The target is a glycosyltransferase from Gammaproteobacteria.

Target sequence: MSKVSIYIPTHNRIDLLKRAIKSVFSQTYKNWELLIVNDASEDGTREYLDNLTKIDSRVKVFHNEYSLGACSSRNIAIKNATGYYITGLDDDDYFTENRIESLLSDYDSKYSFISHCHKIDNGKRVKKCLSYEGDFCLKDILNKNFVGNQVFTETDKIRSVNGFDESLPAWQDYDLWVRLTIKYGIFKKIKKYTYIMDIAHEKDRITNSAKPAKGSQIFIDKYEMYSSDRLQKNKIIKKIIDKEKISFTQILKVIDKDNFVGIIKYVSR

Starting nanobody, numbered sequentially along its chain: QVQLVESGGGLVQVGGSLRLSCVVSGSVKIILLMGWYRQAPGKRREMVADIFSLGNTDYAGSVKGRFTISRDNAKKTSYLQMNNVKPEDTGVYYCRLASLSDYWGQGTQVTVSS

All structures and outcomes here are computed, with no binding measurements behind them.

## L33F and F52T

What happens when L33F in CDR1 accompanies F52T in CDR2?

The pair is predicted to be severely damaging. Originally, Leu33 rests against the target's helical Ile182 and Lys183, while Phe52 covers target Val161, Arg179 and Ile182. The mutant has no reliable placement, and the two substitutions' effects cannot be separated here.

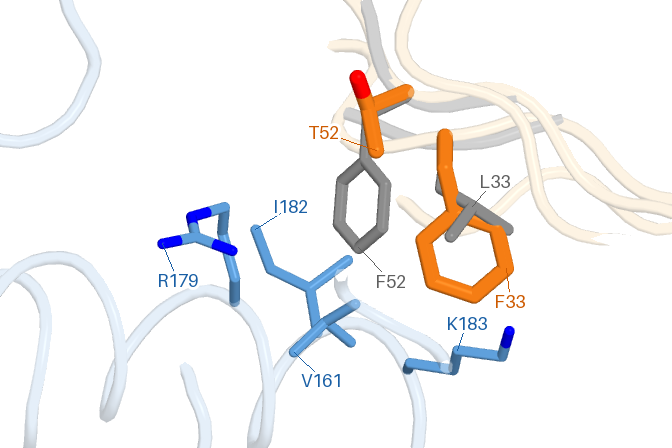
L33F and F52T are overlaid on the earlier pose near Val161, Arg179, Ile182 and Lys183, with old side chains gray, new ones orange and target residues blue. Dashes in these pictures mark polar contacts in a single prediction; the text follows the consensus of the predictions, so the two can differ.

## L33F

How does L33F fare alone?

Predicted affinity decreases sharply, so this substitution is enough to undermine the interface. No credible binding arrangement emerges. The space that leucine fills beside target Ile182 and Lys183 may not accept a rigid aromatic ring.

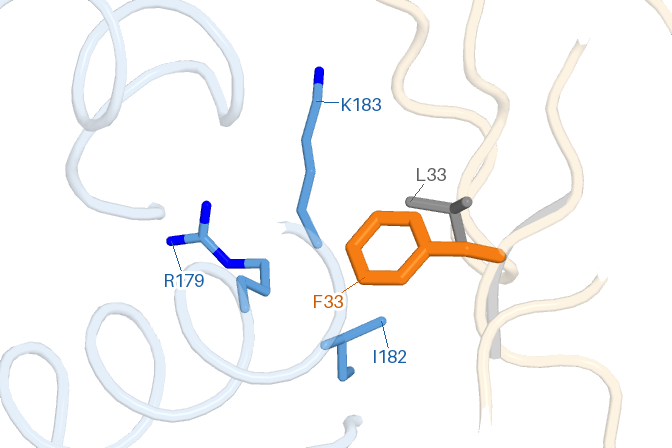
L33F is overlaid on the earlier pose beside target Arg179, Ile182 and Lys183.

## L33I

What about L33I, which swaps leucine for its isomer?

It is expected to reduce affinity greatly, and the complex becomes uncertain. Isoleucine matches leucine in size but branches nearer the backbone, which suggests that the fit against target Ile182 and Lys183 depends on shape.

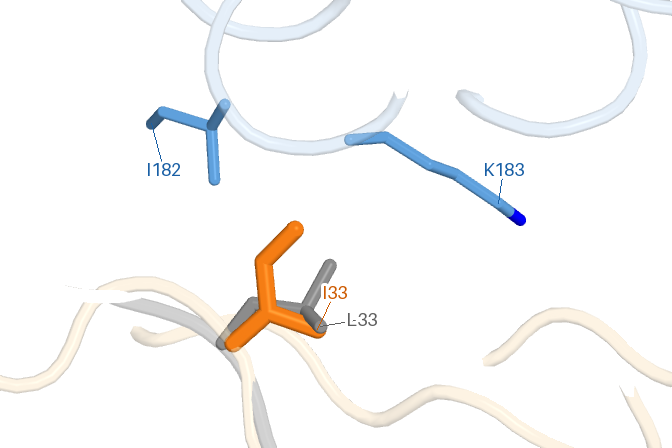
L33I is overlaid on the earlier pose beside target Ile182 and Lys183.

## I30E

What does an acidic side chain in CDR1, I30E, do?

It is predicted to be highly damaging, leaving no dependable model of the complex. The binder's Ile30 has no consistent target contact at this stage, so the contacts do not explain the result.

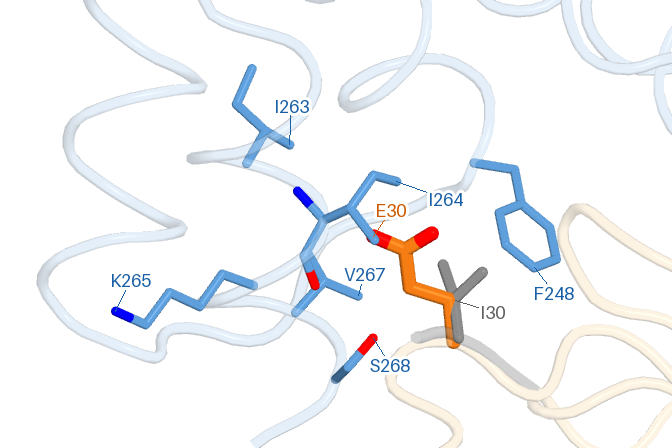
I30E is overlaid on the earlier pose near target Phe248, Ile264 and Lys265.

## L32I

How does CDR1 respond to L32I?

Predicted affinity decreases steeply. Leu32 nestles against the target's hydrophobic Leu138 and Ile182, but the mutant cannot be placed with confidence. As at position 33, moving the branch point probably spoils a close fit.

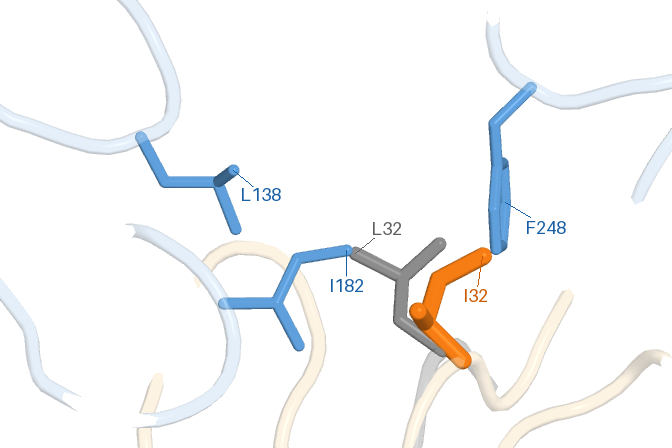
L32I is overlaid on the earlier pose near target Leu138, Ile182 and Phe248.

## V28A

What follows from trimming a CDR1 side chain with V28A?

It is predicted to be tolerated, performing about as well as the current lead. Neither valine nor alanine makes a lasting target contact, so little appears to be at stake. The starting design remains the current lead.

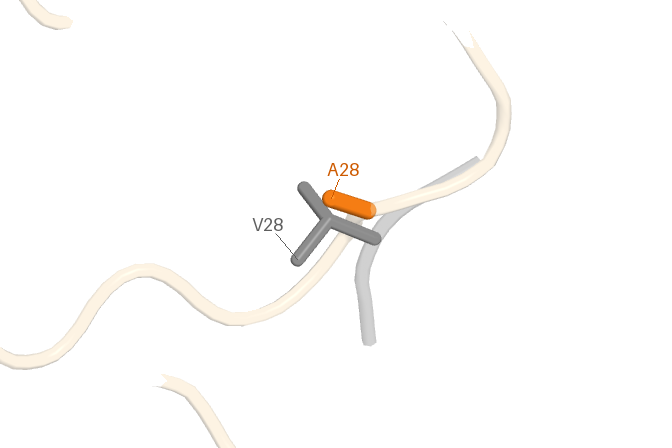
V28A is shown with the old binder overlaid on the new pose and no target residue close enough to draw.

## R96L and L100F

How do R96L and L100F act together in CDR3?

They are expected to reduce affinity substantially. Arg96 hydrogen-bonds to the backbone of target Ile182 and Lys183, and Leu100 leans on target Lys139. Leucine's side chain cannot donate such bonds, but the mutant's position is unresolved and either substitution could be responsible.

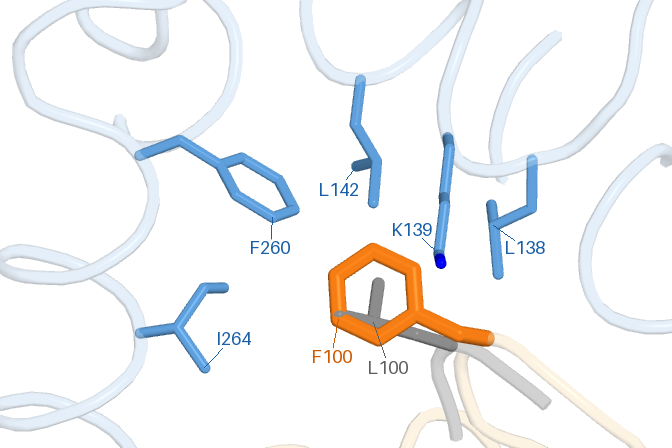
L100F is overlaid on the earlier pose near target Leu138, Lys139 and Leu142.

## F52L

What is the effect of F52L in CDR2?

It is predicted to be very damaging, and no convincing complex forms. Leucine is still hydrophobic, but it probably cannot reproduce the broad, flat face that Phe52 presents to target Val161, Arg179 and Ile182.

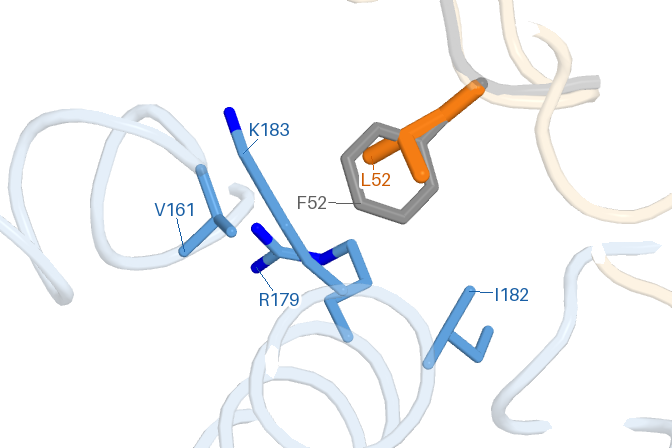
F52L is overlaid on the earlier pose near target Val161, Arg179, Ile182 and Lys183.

## L54F

What happens with L54F, also in CDR2?

Predicted affinity increases, and this mutant becomes the current lead. Leu54 has no persistent contact, whereas Phe54 reaches target Arg179, Lys222 and Tyr223, whose long carbon chains and aromatic ring plausibly suit it. The binder also shifts: its Leu32 gains contact with target Tyr223, and its Asn56 hydrogen-bonds to target Asn162.

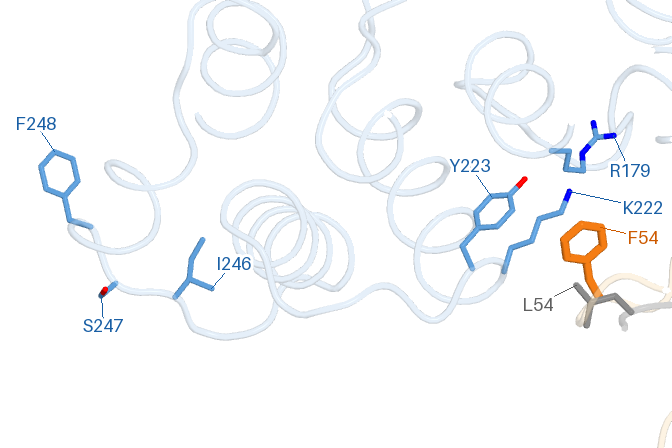
L54F is shown with target Arg179, Lys222 and Tyr223.

## T57N

How does the polar exchange T57N in CDR2 fare?

It is predicted to be tolerated, with no clear gain, and is not kept. Both side chains only graze Asn162 in a target loop. The binder's Leu33 loses its contact with target Lys183, apparently at little cost.

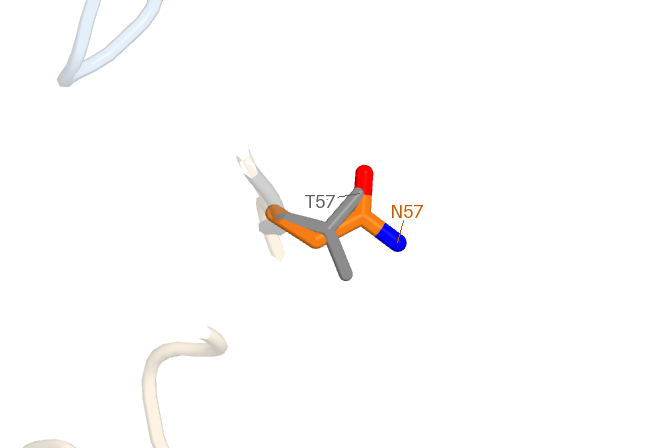
T57N is shown with no target residue close enough to draw.

## R96N

What does R96N, a shorter polar side chain in CDR3, do?

Predicted affinity decreases drastically, and no trustworthy arrangement remains. Asparagine can donate hydrogen bonds, but it likely lacks the reach that brings Arg96 to the backbone of target Ile182 and Lys183. It also gives up the positive charge.

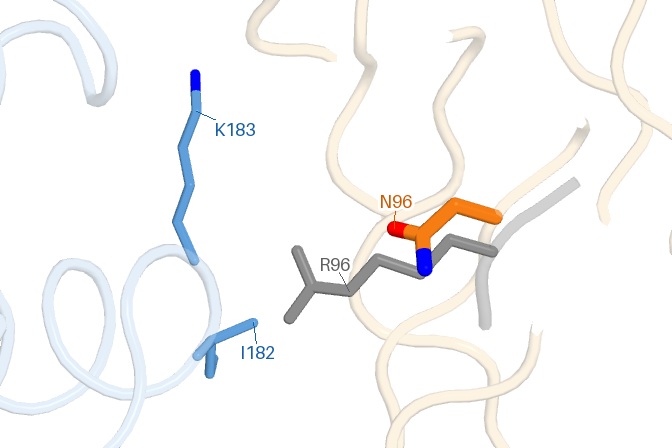
R96N is shown with target Ile182 and Lys183.

## A98V

How does A98V in CDR3 compare with the current lead?

It is expected to enhance affinity and is carried forward alongside L54F. Alanine only brushes target Ile182, while valine's two extra methyl groups settle against it. This hydrophobic contact seems to outweigh the loss of the hydrogen bond from the binder's Arg96 to that residue's backbone.

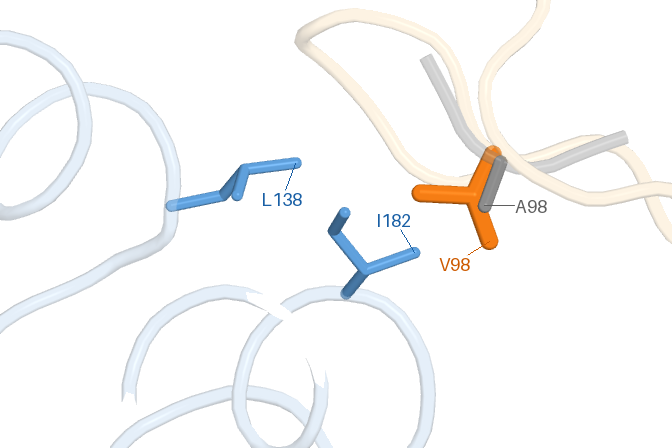
A98V is shown with target Leu138 and Ile182.

## I30M and F52Y

What results from combining I30M in CDR1 with F52Y in CDR2?

The combination is predicted to be strongly damaging. In the current lead, Ile30 now touches target Met225 and Tyr226, and Met30 keeps only Met225. Tyr52 retains target Arg179 and Ile182 and adds a hydrogen bond to the Arg179 backbone, but loses Val161. Lost nonpolar contact may outweigh the new bond, though neither substitution is isolated.

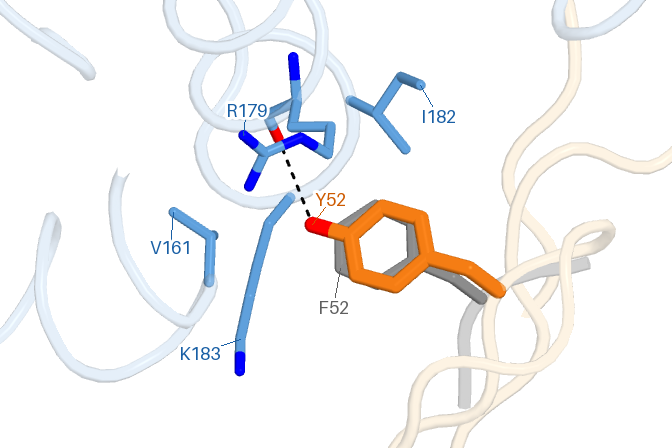
F52Y is shown with target Val161, Arg179, Ile182 and Lys183.

## F54D

What happens when F54D puts an acid in CDR2?

Predicted affinity decreases. The ring's contacts with target Arg179 and Lys222 disappear, and the binder shifts, leaving Asp54 near target Asp165, where like charges probably repel. The binder's Ile30 also parts from target Tyr226, and its Leu33 from target Lys183.

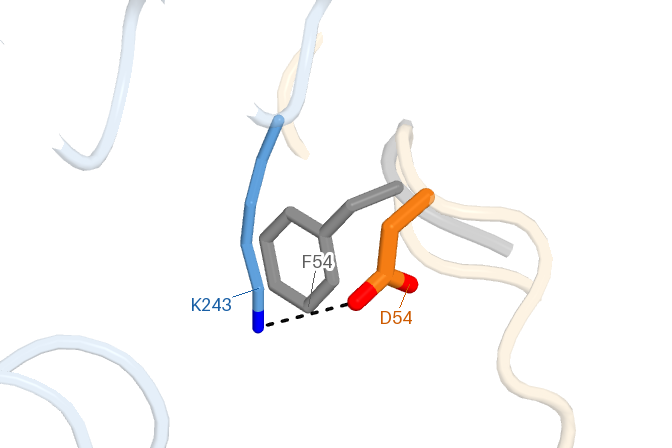
F54D is shown near target Lys243, with the old binder overlaid on the new pose.

## D50N and F52Y

How does CDR2 respond to D50N with F52Y?

The pair is expected to reduce affinity heavily, and the binder's placement becomes uncertain. Asp50 forms a salt bridge with target Lys183 that neutral asparagine cannot make. Tyr52 also adds a hydroxyl to the ring beside target Val161, Arg179 and Ile182, so the blame cannot be assigned.

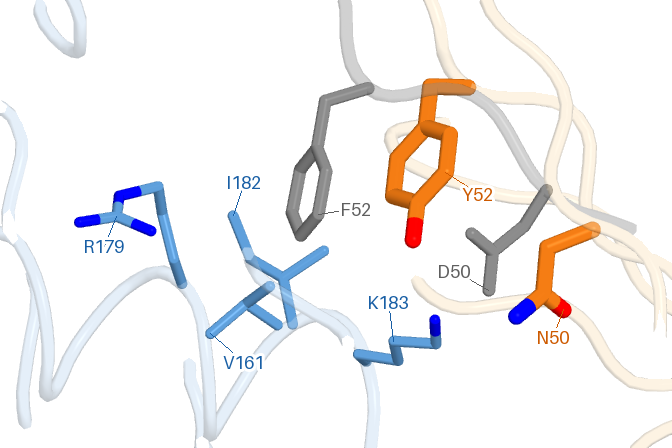
D50N and F52Y are shown with target Val161, Arg179, Ile182 and Lys183.

## D50Y and F54E

What do D50Y and F54E do together in CDR2?

Predicted affinity decreases by a wide margin, with no reliable complex. Tyrosine removes the charge that pairs with target Lys183, while glutamate replaces the ring lying against target Arg179 and Lys222. Either could contribute.

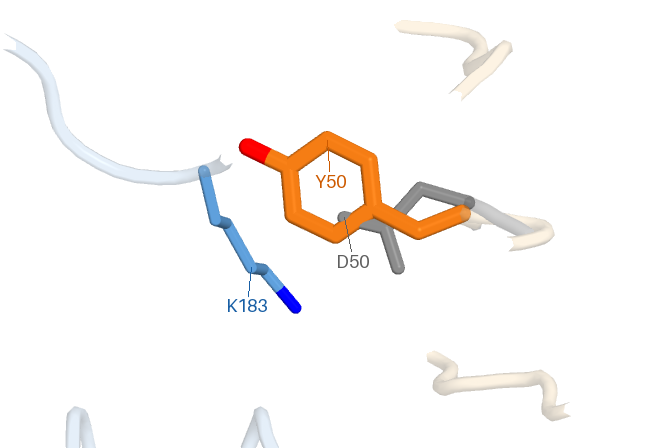
D50Y is overlaid on the earlier pose beside target Lys183.

## I30R and S101E

What is the effect of I30R in CDR1 with S101E in CDR3?

The pair is predicted to be advantageous, and both substitutions join the current lead. Arg30 lies against Glu224 in a target loop, replacing isoleucine's contacts with Met225 and Tyr226. Position 101 makes no sustained contact before or after. A positive charge near Glu224 may help, which would fit the I30E result, but no salt bridge is identified and neither substitution is tested alone.

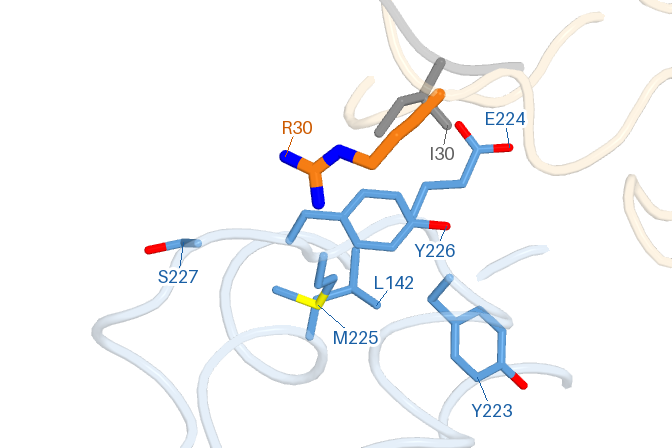
I30R is shown with target Tyr223, Glu224, Met225 and Tyr226.

## What the predictions favor

The best design carries I30R, L54F, A98V and S101E. Its interface is modelled confidently, and its predicted affinity is far above the starting design's.

Final sequence: QVQLVESGGGLVQVGGSLRLSCVVSGSVKRILLMGWYRQAPGKRREMVADIFSFGNTDYAGSVKGRFTISRDNAKKTSYLQMNNVKPEDTGVYYCRLVSLEDYWGQGTQVTVSS

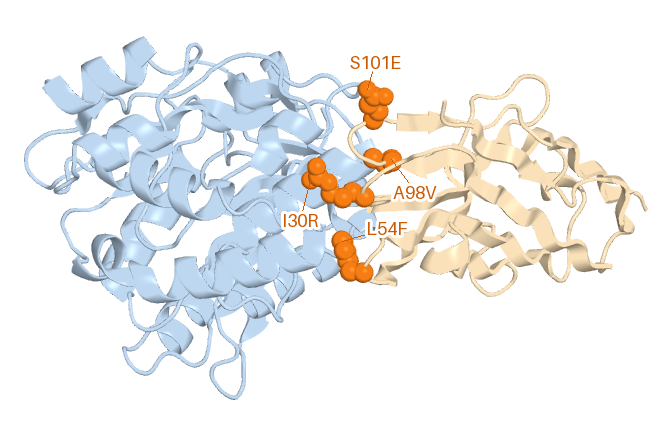
The whole final complex shows the target in pale blue and the binder in pale orange, with side chains that differ from the start as orange spheres.

The predictions favor a close hydrophobic fit around the target's helical Ile182, supplied by the binder's Leu32, Leu33, Phe52 and Val98. Phenylalanine at binder position 54 extends the interface across target Arg179, Lys222 and Tyr223.

Target Lys183 anchors the polar contacts, forming salt bridges with the binder's Asp50 and Asp58 and accepting a backbone hydrogen bond from its Arg96. Arginine's length appears important, while the case for the two acids rests mainly on their modelled contacts. At the edges, binder Asn56 hydrogen-bonds to target Asn162, and binder Arg30 meets target Glu224.

Binder positions 28 and 57 accept the modest changes tried. The predictions argue against isoleucine at 32 or 33, phenylalanine at 33, leucine at 52, asparagine at 96, and acids at 30 or 54. Replacing Asp50 or placing tyrosine at 52 also looks risky, though those changes appear only in pairs.